# A nanobody against the strand face of a UPF0033 domain

A phenylalanine marks this site on the target, a UPF0033 domain-containing protein from Alphaproteobacteria. It sits on a strand whose backbone is free to pair with a partner, and the binder, a 125-residue nanobody, meets both its ring and its backbone. Every outcome here is a prediction from a computed structure of the complex, and nothing has been measured.

Target sequence: MKKSDFTGLKCPLPVLKAKRVIKKMKQGESHQFLSDDPGSPIDFSHLCEVENLELNFVKTNGIFLFNIRKR

Starting nanobody: DVQLVESGGGLVQPGGSLRLSCAASGRTFSTSIMGWFRQAPGKAREFVVAINRFNMTLDAVSLEGRFTISRDNAKNTVYLQINSLRPEDTAVYYCASFPQSGRILPLDEDNVDYWGQGTLVTVSS

Folding the sequences together gives this model.
Amino acid sequence: MKKSDFTGLKCPLPVLKAKRVIKKMKQGESHQFLSDDPGSPIDFSHLCEVENLELNFVKTNGIFLFNIRKR
Amino acid sequence: DVQLVESGGGLVQPGGSLRLSCAASGRTFSTSIMGWFRQAPGKAREFVVAINRFNMTLDAVSLEGRFTISRDNAKNTVYLQINSLRPEDTAVYYCASFPQSGRILPLDEDNVDYWGQGTLVTVSS
Repeated sequence: MKKSDFTGLKCPLPVLKAKRVIKKMKQGESHQFLSDDPGSPIDFSHLCEVENLELNFVKTNGIFLFNIRKR
Repeated sequence: DVQLVESGGGLVQPGGSLRLSCAASGRTFSTSIMGWFRQAPGKAREFVVAINRFNMTLDAVSLEGRFTISRDNAKNTVYLQINSLRPEDTAVYYCASFPQSGRILPLDEDNVDYWGQGTLVTVSS
């Protein structure tokens, strides 16, 4: 699974950069995004709701890991 | 409701490997997010790894990739492969299932839907 590390970036940059990556993804493709910005859970959840994307995430060691799949 | 039964725990030597199994029964297993947590003596229970219905995995960074989750939907079973075992991996390992995806919630202890009873892994010094 491909990964993008957006740690160190602040809202709204992680979700904006993720949106560009997601636009290039094919149906059924998955991608992991890393962020340490406290606003990312809200931003990524909103993005995935609007774009009808599958999202799972966890916070571990101060880092959010977002797994996103294009339906 | 879902019942989760772990097995495969036991005594192993440092540097060894162990495979844990979690047999699920009840509701539809194949669409559930499944995971493993562990609780070392005197410590809080901590997230280890999770897998969703698309086989996308999330693992705790501190475990350095030594823990691999997999699932077999035909057998309603989740596996945890633990490699390069260290004495600090000694813990009770718990299988967990998370609510299905109507809400987007973090995969932490507070959002677990069902817990197994736990299986003890002891790594001898």

Numbering runs sequentially along each chain, without an antibody scheme. The phenylalanine is target F57. In the starting model, the binder's CDR3 lays I104 and P106 against it, while L107 hydrogen-bonds to it backbone to backbone. CDR2 reaches across the neighbouring strands, from target E54 and N56 to N67 and R69, and framework F47 rests on target V58.

Each candidate carries one edit to the binder and is compared with the baseline, the best design up to that point.

## CDR2 and the contact at target V58

The first candidate, N55G in CDR2, ranks lower than the starting design. The asparagine has no steady contact with the target, yet with glycine the complex cannot be modelled with confidence. The contacts do not explain this, though glycine may loosen a loop whose other residues do touch the target.

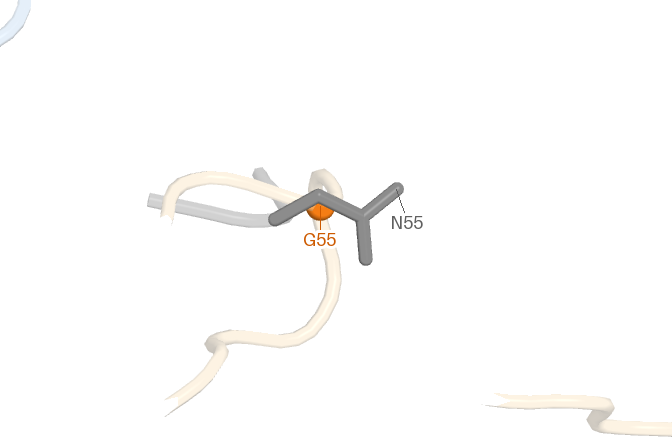
N55G, with the old side chain in gray and the new residue in orange; target residues, blue in these close-ups, are too distant to appear here. These views use one predicted model apiece and draw its polar contacts as dashes; the discussion ignores those that don't recur across predictions.

R53Y, also in CDR2, is predicted to bind more weakly. The arginine forms a salt bridge with target E54, whereas the tyrosine version has no reliable placement on the target. Either the lost charge or the bulky ring could be responsible, and this candidate cannot separate them.

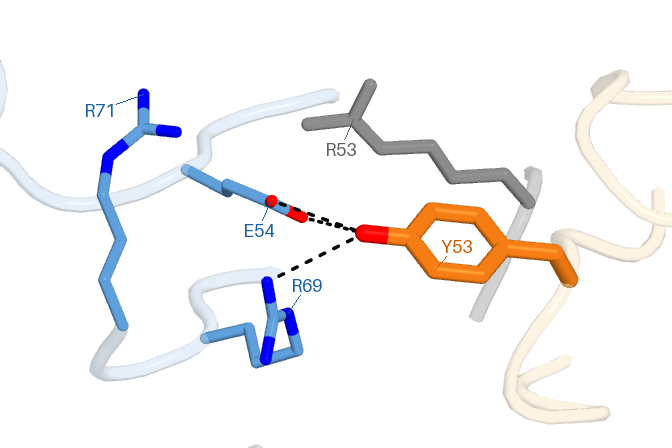
R53Y with target E54, R69 and R71.

For L107T in CDR3, the predicted effect is negative. Leucine lies against target V58 while its backbone pairs with target F57, and with threonine no dependable pose emerges. A shorter, more polar side chain probably covers the valine less well. The starting design remains the baseline.

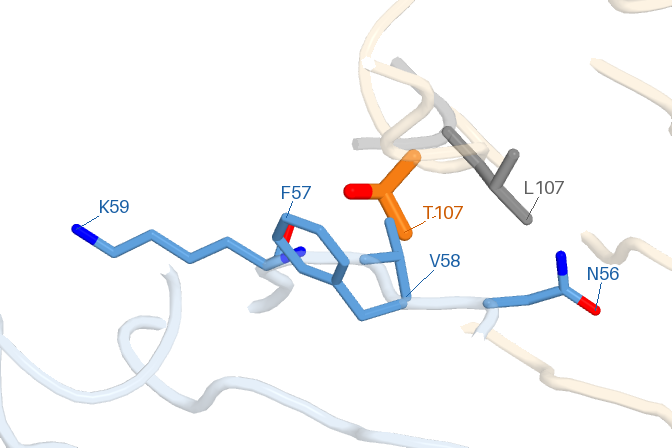
L107T, overlaid on the baseline's pose, with target N56, F57, V58 and K59.

## Along CDR3

With F98Y, at the base of CDR3, the candidate ranks far higher and becomes the baseline. Neither ring makes steady contact with the target, so the visible changes lie elsewhere. Binder R103 gains a hydrogen bond to the backbone of target C48, a salt bridge with target E49 and packing against target N52. In CDR2, F54 slips off target E54 and M56 off target I68. The added hydroxyl may alter how CDR3 sits on the nanobody, but that is an inference.

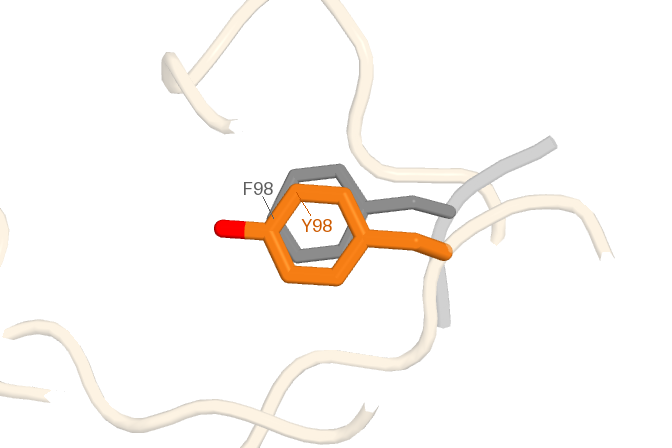
F98Y, with no target residue near enough to be drawn.

R103N leaves the ranking about where it was. The arginine reaches target C48, E49, N52, L53 and E54, at the price of lying near the like charge of target R71. Asparagine keeps only its contacts with target L53 and the backbone pairing with target L55. The arginine's extra contacts therefore seem to bring little net benefit, and they are unlikely to explain the gain from F98Y by themselves. The baseline keeps R103.

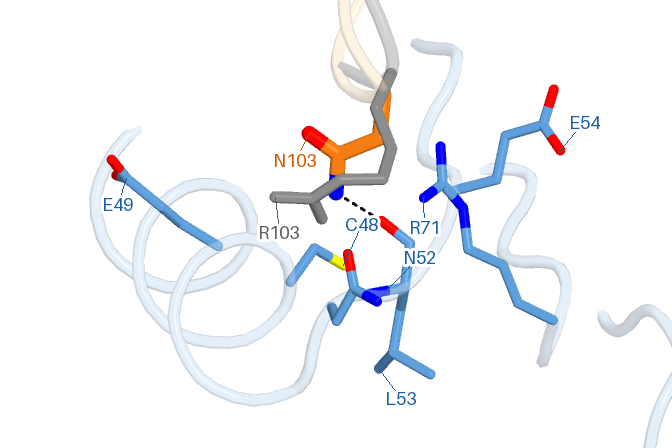
R103N among target C48, E49, N52, L53, E54 and R71.

L105V is predicted to bind more tightly, and it is carried forward. Both residues pair their backbone with target L55 and F57, so the contacts offer no explanation. Valine is branched at its beta carbon and favors an extended conformation, which may help this stretch of CDR3 lie as a strand beside the target's own.

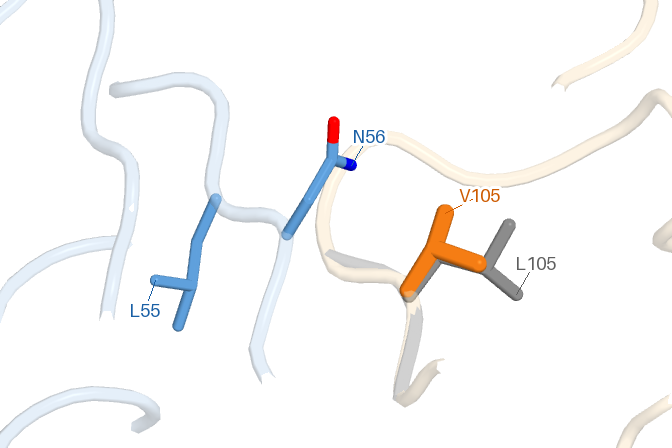
L105V beside target L55 and N56.

## Across the sheet, from target R69 to V58

F54W in CDR2 has a roughly neutral predicted effect and is not kept. In this baseline the phenylalanine rests on target E54 and R69. Tryptophan does the same and adds a hydrogen bond to E54, but an exposed bond of this kind competes with water and may be worth little.

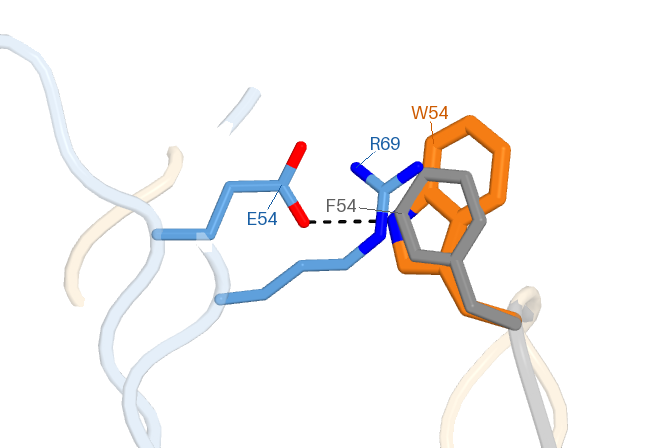
F54W against target E54 and R69.

The L107K candidate ranks far lower. Leucine now sits against target N56, F57 and V58, with its backbone still bonded to F57, and lysine leaves the model without a trustworthy arrangement. A charge is probably costly on this largely nonpolar patch, right beside the paired backbones.

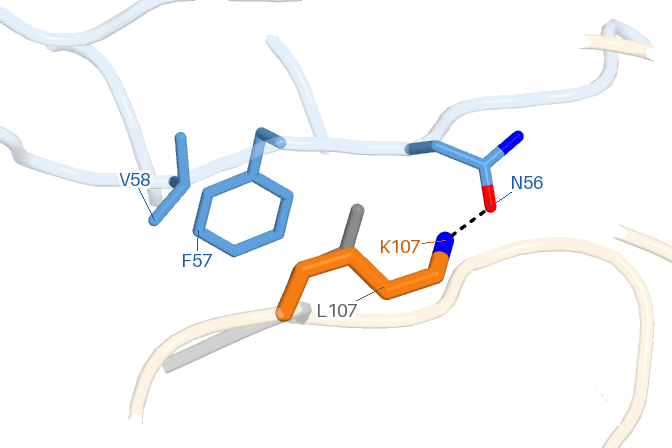
L107K with target N56, F57 and V58.

M56D in CDR2 ranks higher and gives the new baseline. Methionine lies across target M1, S30, N67 and R69 through packing alone. Aspartate stays against N67, hydrogen-bonds to S30 and N67, and forms a salt bridge with R69. Next door, the backbone hydrogen bond of binder T57 moves from target N67 to Q32, and binder L58 settles onto Q32 as well. The pocket is polar and carries a positive charge, so a short acid plausibly suits it better than a greasy chain.

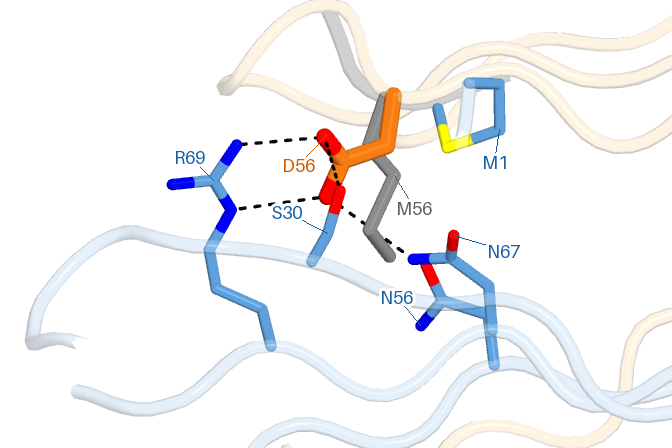
M56D among target M1, S30, N56, N67 and R69.

L107F is predicted to bind more weakly. The phenylalanine keeps the backbone bond to target F57 and still touches target N56 and V58, but it loses leucine's packing on F57. Framework V61 picks up a contact with target L65, which evidently does not compensate. Being hydrophobic seems insufficient here, and leucine's shape probably matters too.

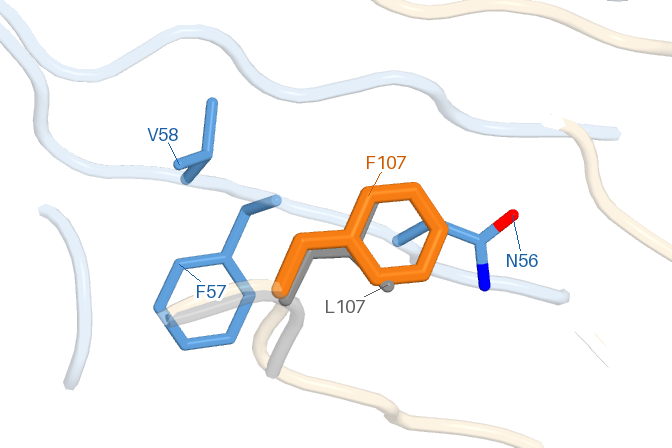
L107F against target N56, F57 and V58.

For V105N in CDR3, the predicted effect is strongly negative. Valine's backbone pairs with target L55 and F57, while the asparagine version cannot be docked convincingly. Asparagine is a poor strand former, and its amide can compete for backbone hydrogen bonds. Together with L105V, this suggests that the side chain matters through its support of the strand.

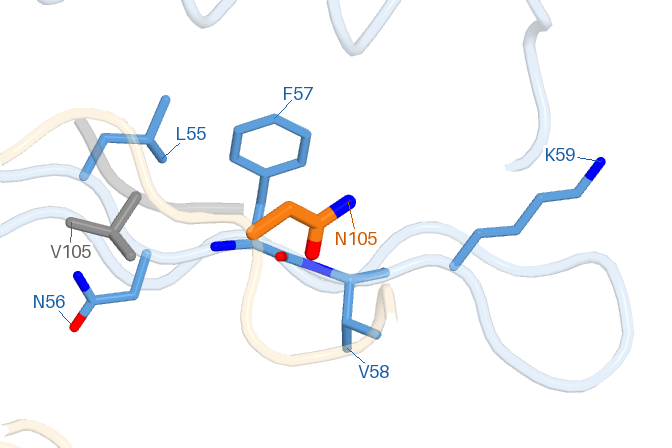
V105N, overlaid on the baseline's pose, with target L55 through K59.

## The margins of the site and the paired strand

R103L ranks about level with the baseline. Leucine gives up the arginine's hydrogen bonds to target C48, N52 and L53, and it removes the like-charge approach to target R71. It still lies against target N52, E54 and R71 and pairs with L55, while binder D56 gains a contact with target M1. The backbone bond to L55 is common to arginine, asparagine and leucine, and it may be what counts most. R103 stays.

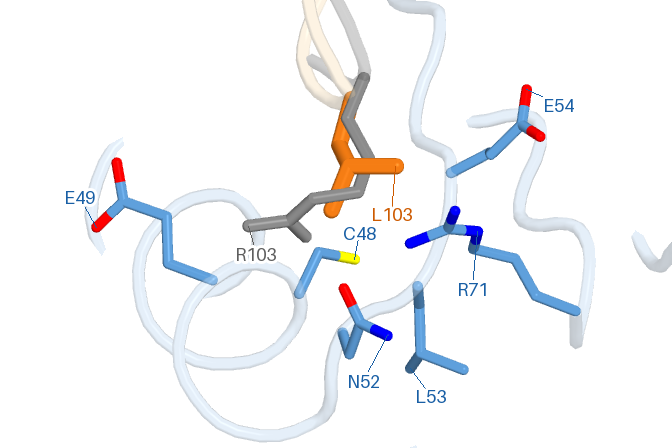
R103L among target C48, E49, N52, L53, E54 and R71.

With F54Y, predicted binding is essentially unchanged. Tyrosine keeps the ring's contacts with target E54 and R69 and adds a hydrogen bond to E54, and binder D56 again touches target M1. As with tryptophan, the extra bond brings no clear advantage, so the edit is left behind.

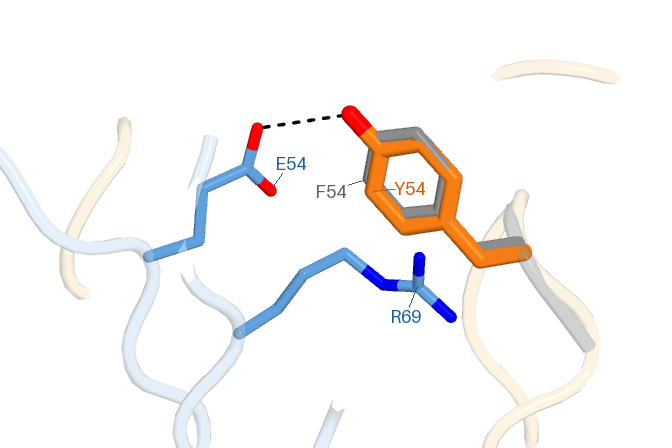
F54Y against target E54 and R69.

T57F in CDR2 makes little difference to the ranking and is not adopted. The backbone bond to target Q32 survives, and the new ring leans on target M1. Elsewhere, binder R103 gains a hydrogen bond to the backbone of target E49 but stops packing on L53, and binder F54 leaves target E54. A chain terminus is often mobile, so covering M1 may offer little.

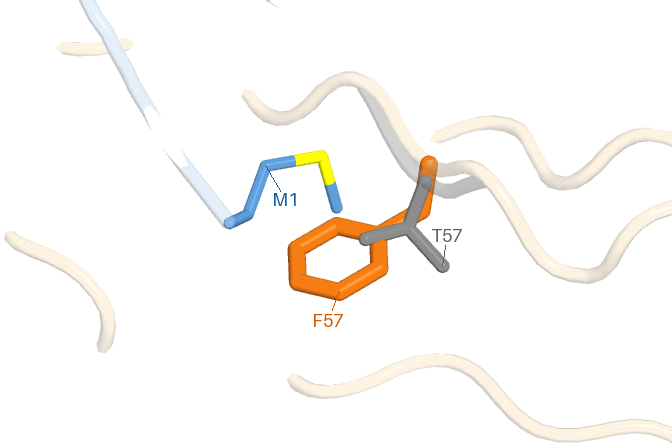
T57F beside target M1.

The predicted effect of R53K is close to neutral, and arginine is retained. By now R53 only grazes target E54, and lysine makes no steady contact, though binder D56 touches target M1. The original salt bridge thus looks dispensable in this baseline. The earlier result with tyrosine may reflect its ring, the loss of positive charge or the different baseline.

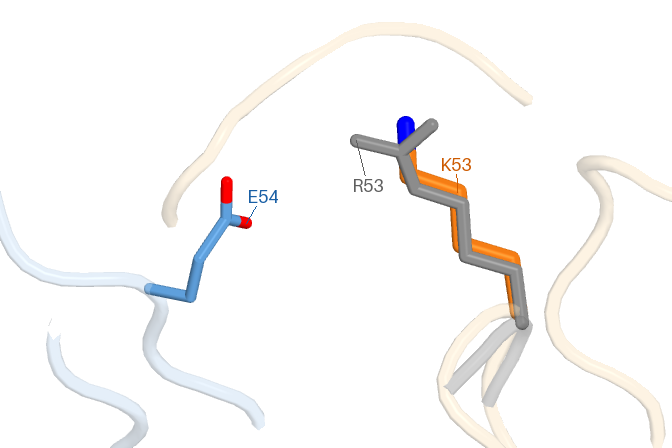
R53K near target E54.

L107D is predicted to bind far more weakly. Where leucine covers target N56, F57 and V58 and pairs with the strand, aspartate yields no credible complex. Charges of both signs have now fared badly here, which points to the cost of burying a charge more than to any particular repulsion.

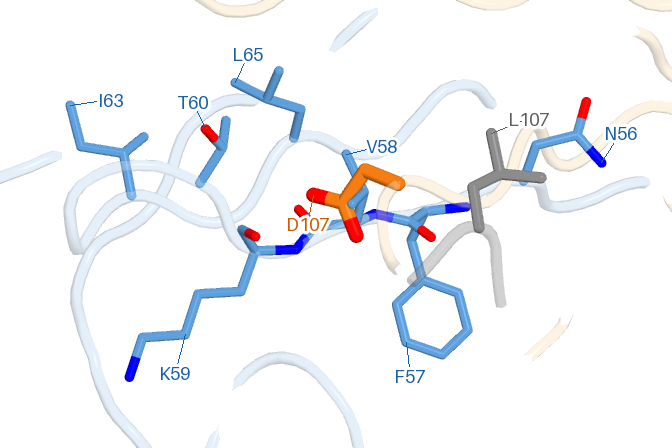
L107D, overlaid on the baseline's pose, with target N56 through T60, I63 and L65.

The F54N candidate ranks much as the baseline does and is not carried forward. Asparagine trades the ring's packing on target E54 for a hydrogen bond and still touches target R69. Binder D56 loses its salt bridge with R69 and gains a contact with target M1. An aromatic ring appears unnecessary at 54, and the salt bridge may be only part of what D56 offers.

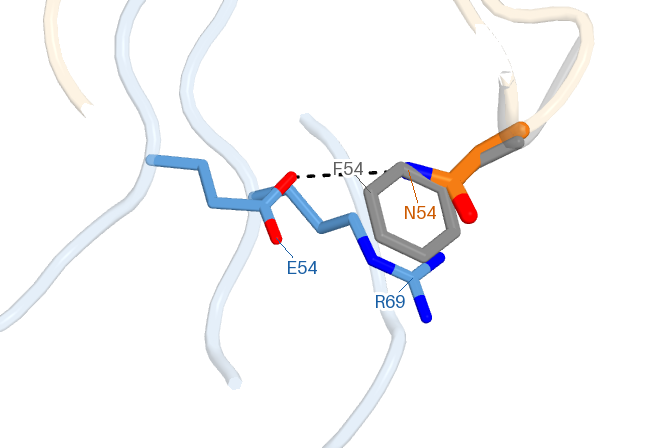
F54N with target E54 and R69.

F54R produces no clear change in predicted binding, so phenylalanine stays. Arginine forms a salt bridge with target E54 but also lies against the like-charged target R69, and binder D56 once more touches target M1. Attraction and repulsion may cancel, although the similar results for every replacement suggest simply a tolerant position.

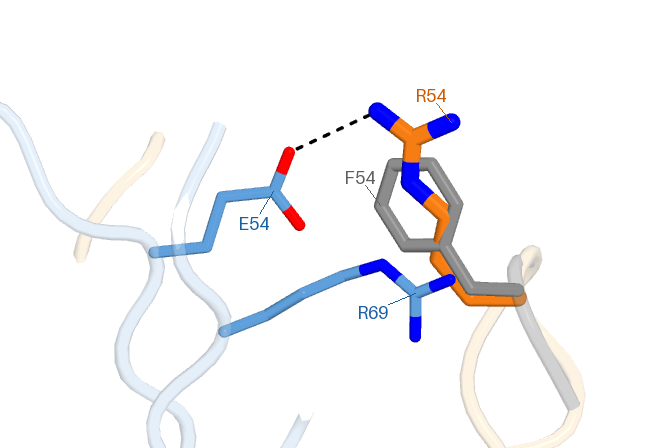
F54R with target E54 and R69.

## The complex as a whole

The best design carries F98Y, L105V and M56D. It ranks far higher than the starting nanobody, and its interface is predicted with confidence.

Final nanobody: DVQLVESGGGLVQPGGSLRLSCAASGRTFSTSIMGWFRQAPGKAREFVVAINRFNDTLDAVSLEGRFTISRDNAKNTVYLQINSLRPEDTAVYYCASYPQSGRIVPLDEDNVDYWGQGTLVTVSS

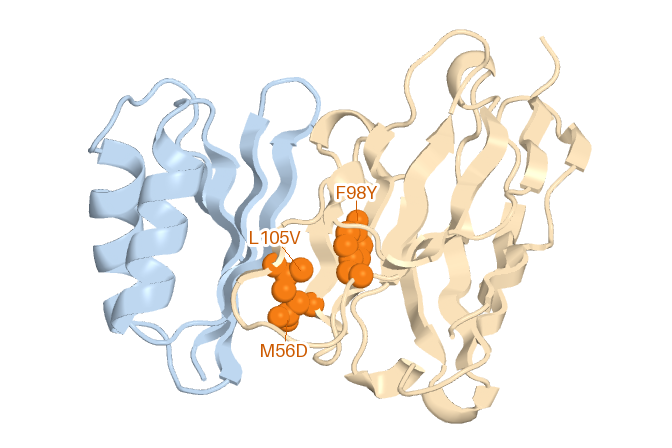
The final complex, with the target in pale blue, the binder in pale orange and the side chains that differ from the start as orange spheres.

## What this target wants

The predictions favor a CDR3 that extends the target's sheet, with the backbone of binder residues 103, 105 and 107 paired to target L55 and F57. They prefer a strand-forming valine at 105 and leucine at 107, over target N56, F57 and V58. Tyrosine is favored at 98, apparently for an indirect reason. In CDR2 they favor aspartate at 56, facing the polar pocket of target S30, N67 and R69.

Binder I104, P106, L58, F47 and V61 add hydrophobic packing, and D59 forms a salt bridge with target K3, but none of these was varied. Binder positions 54, 57 and 103 accept the replacements tried, with no predicted reward for extra contacts, and 53 accepts lysine. The predictions argue most strongly against a charge at 107 or asparagine at 105, and also against threonine or phenylalanine at 107, tyrosine at 53 and glycine at 55.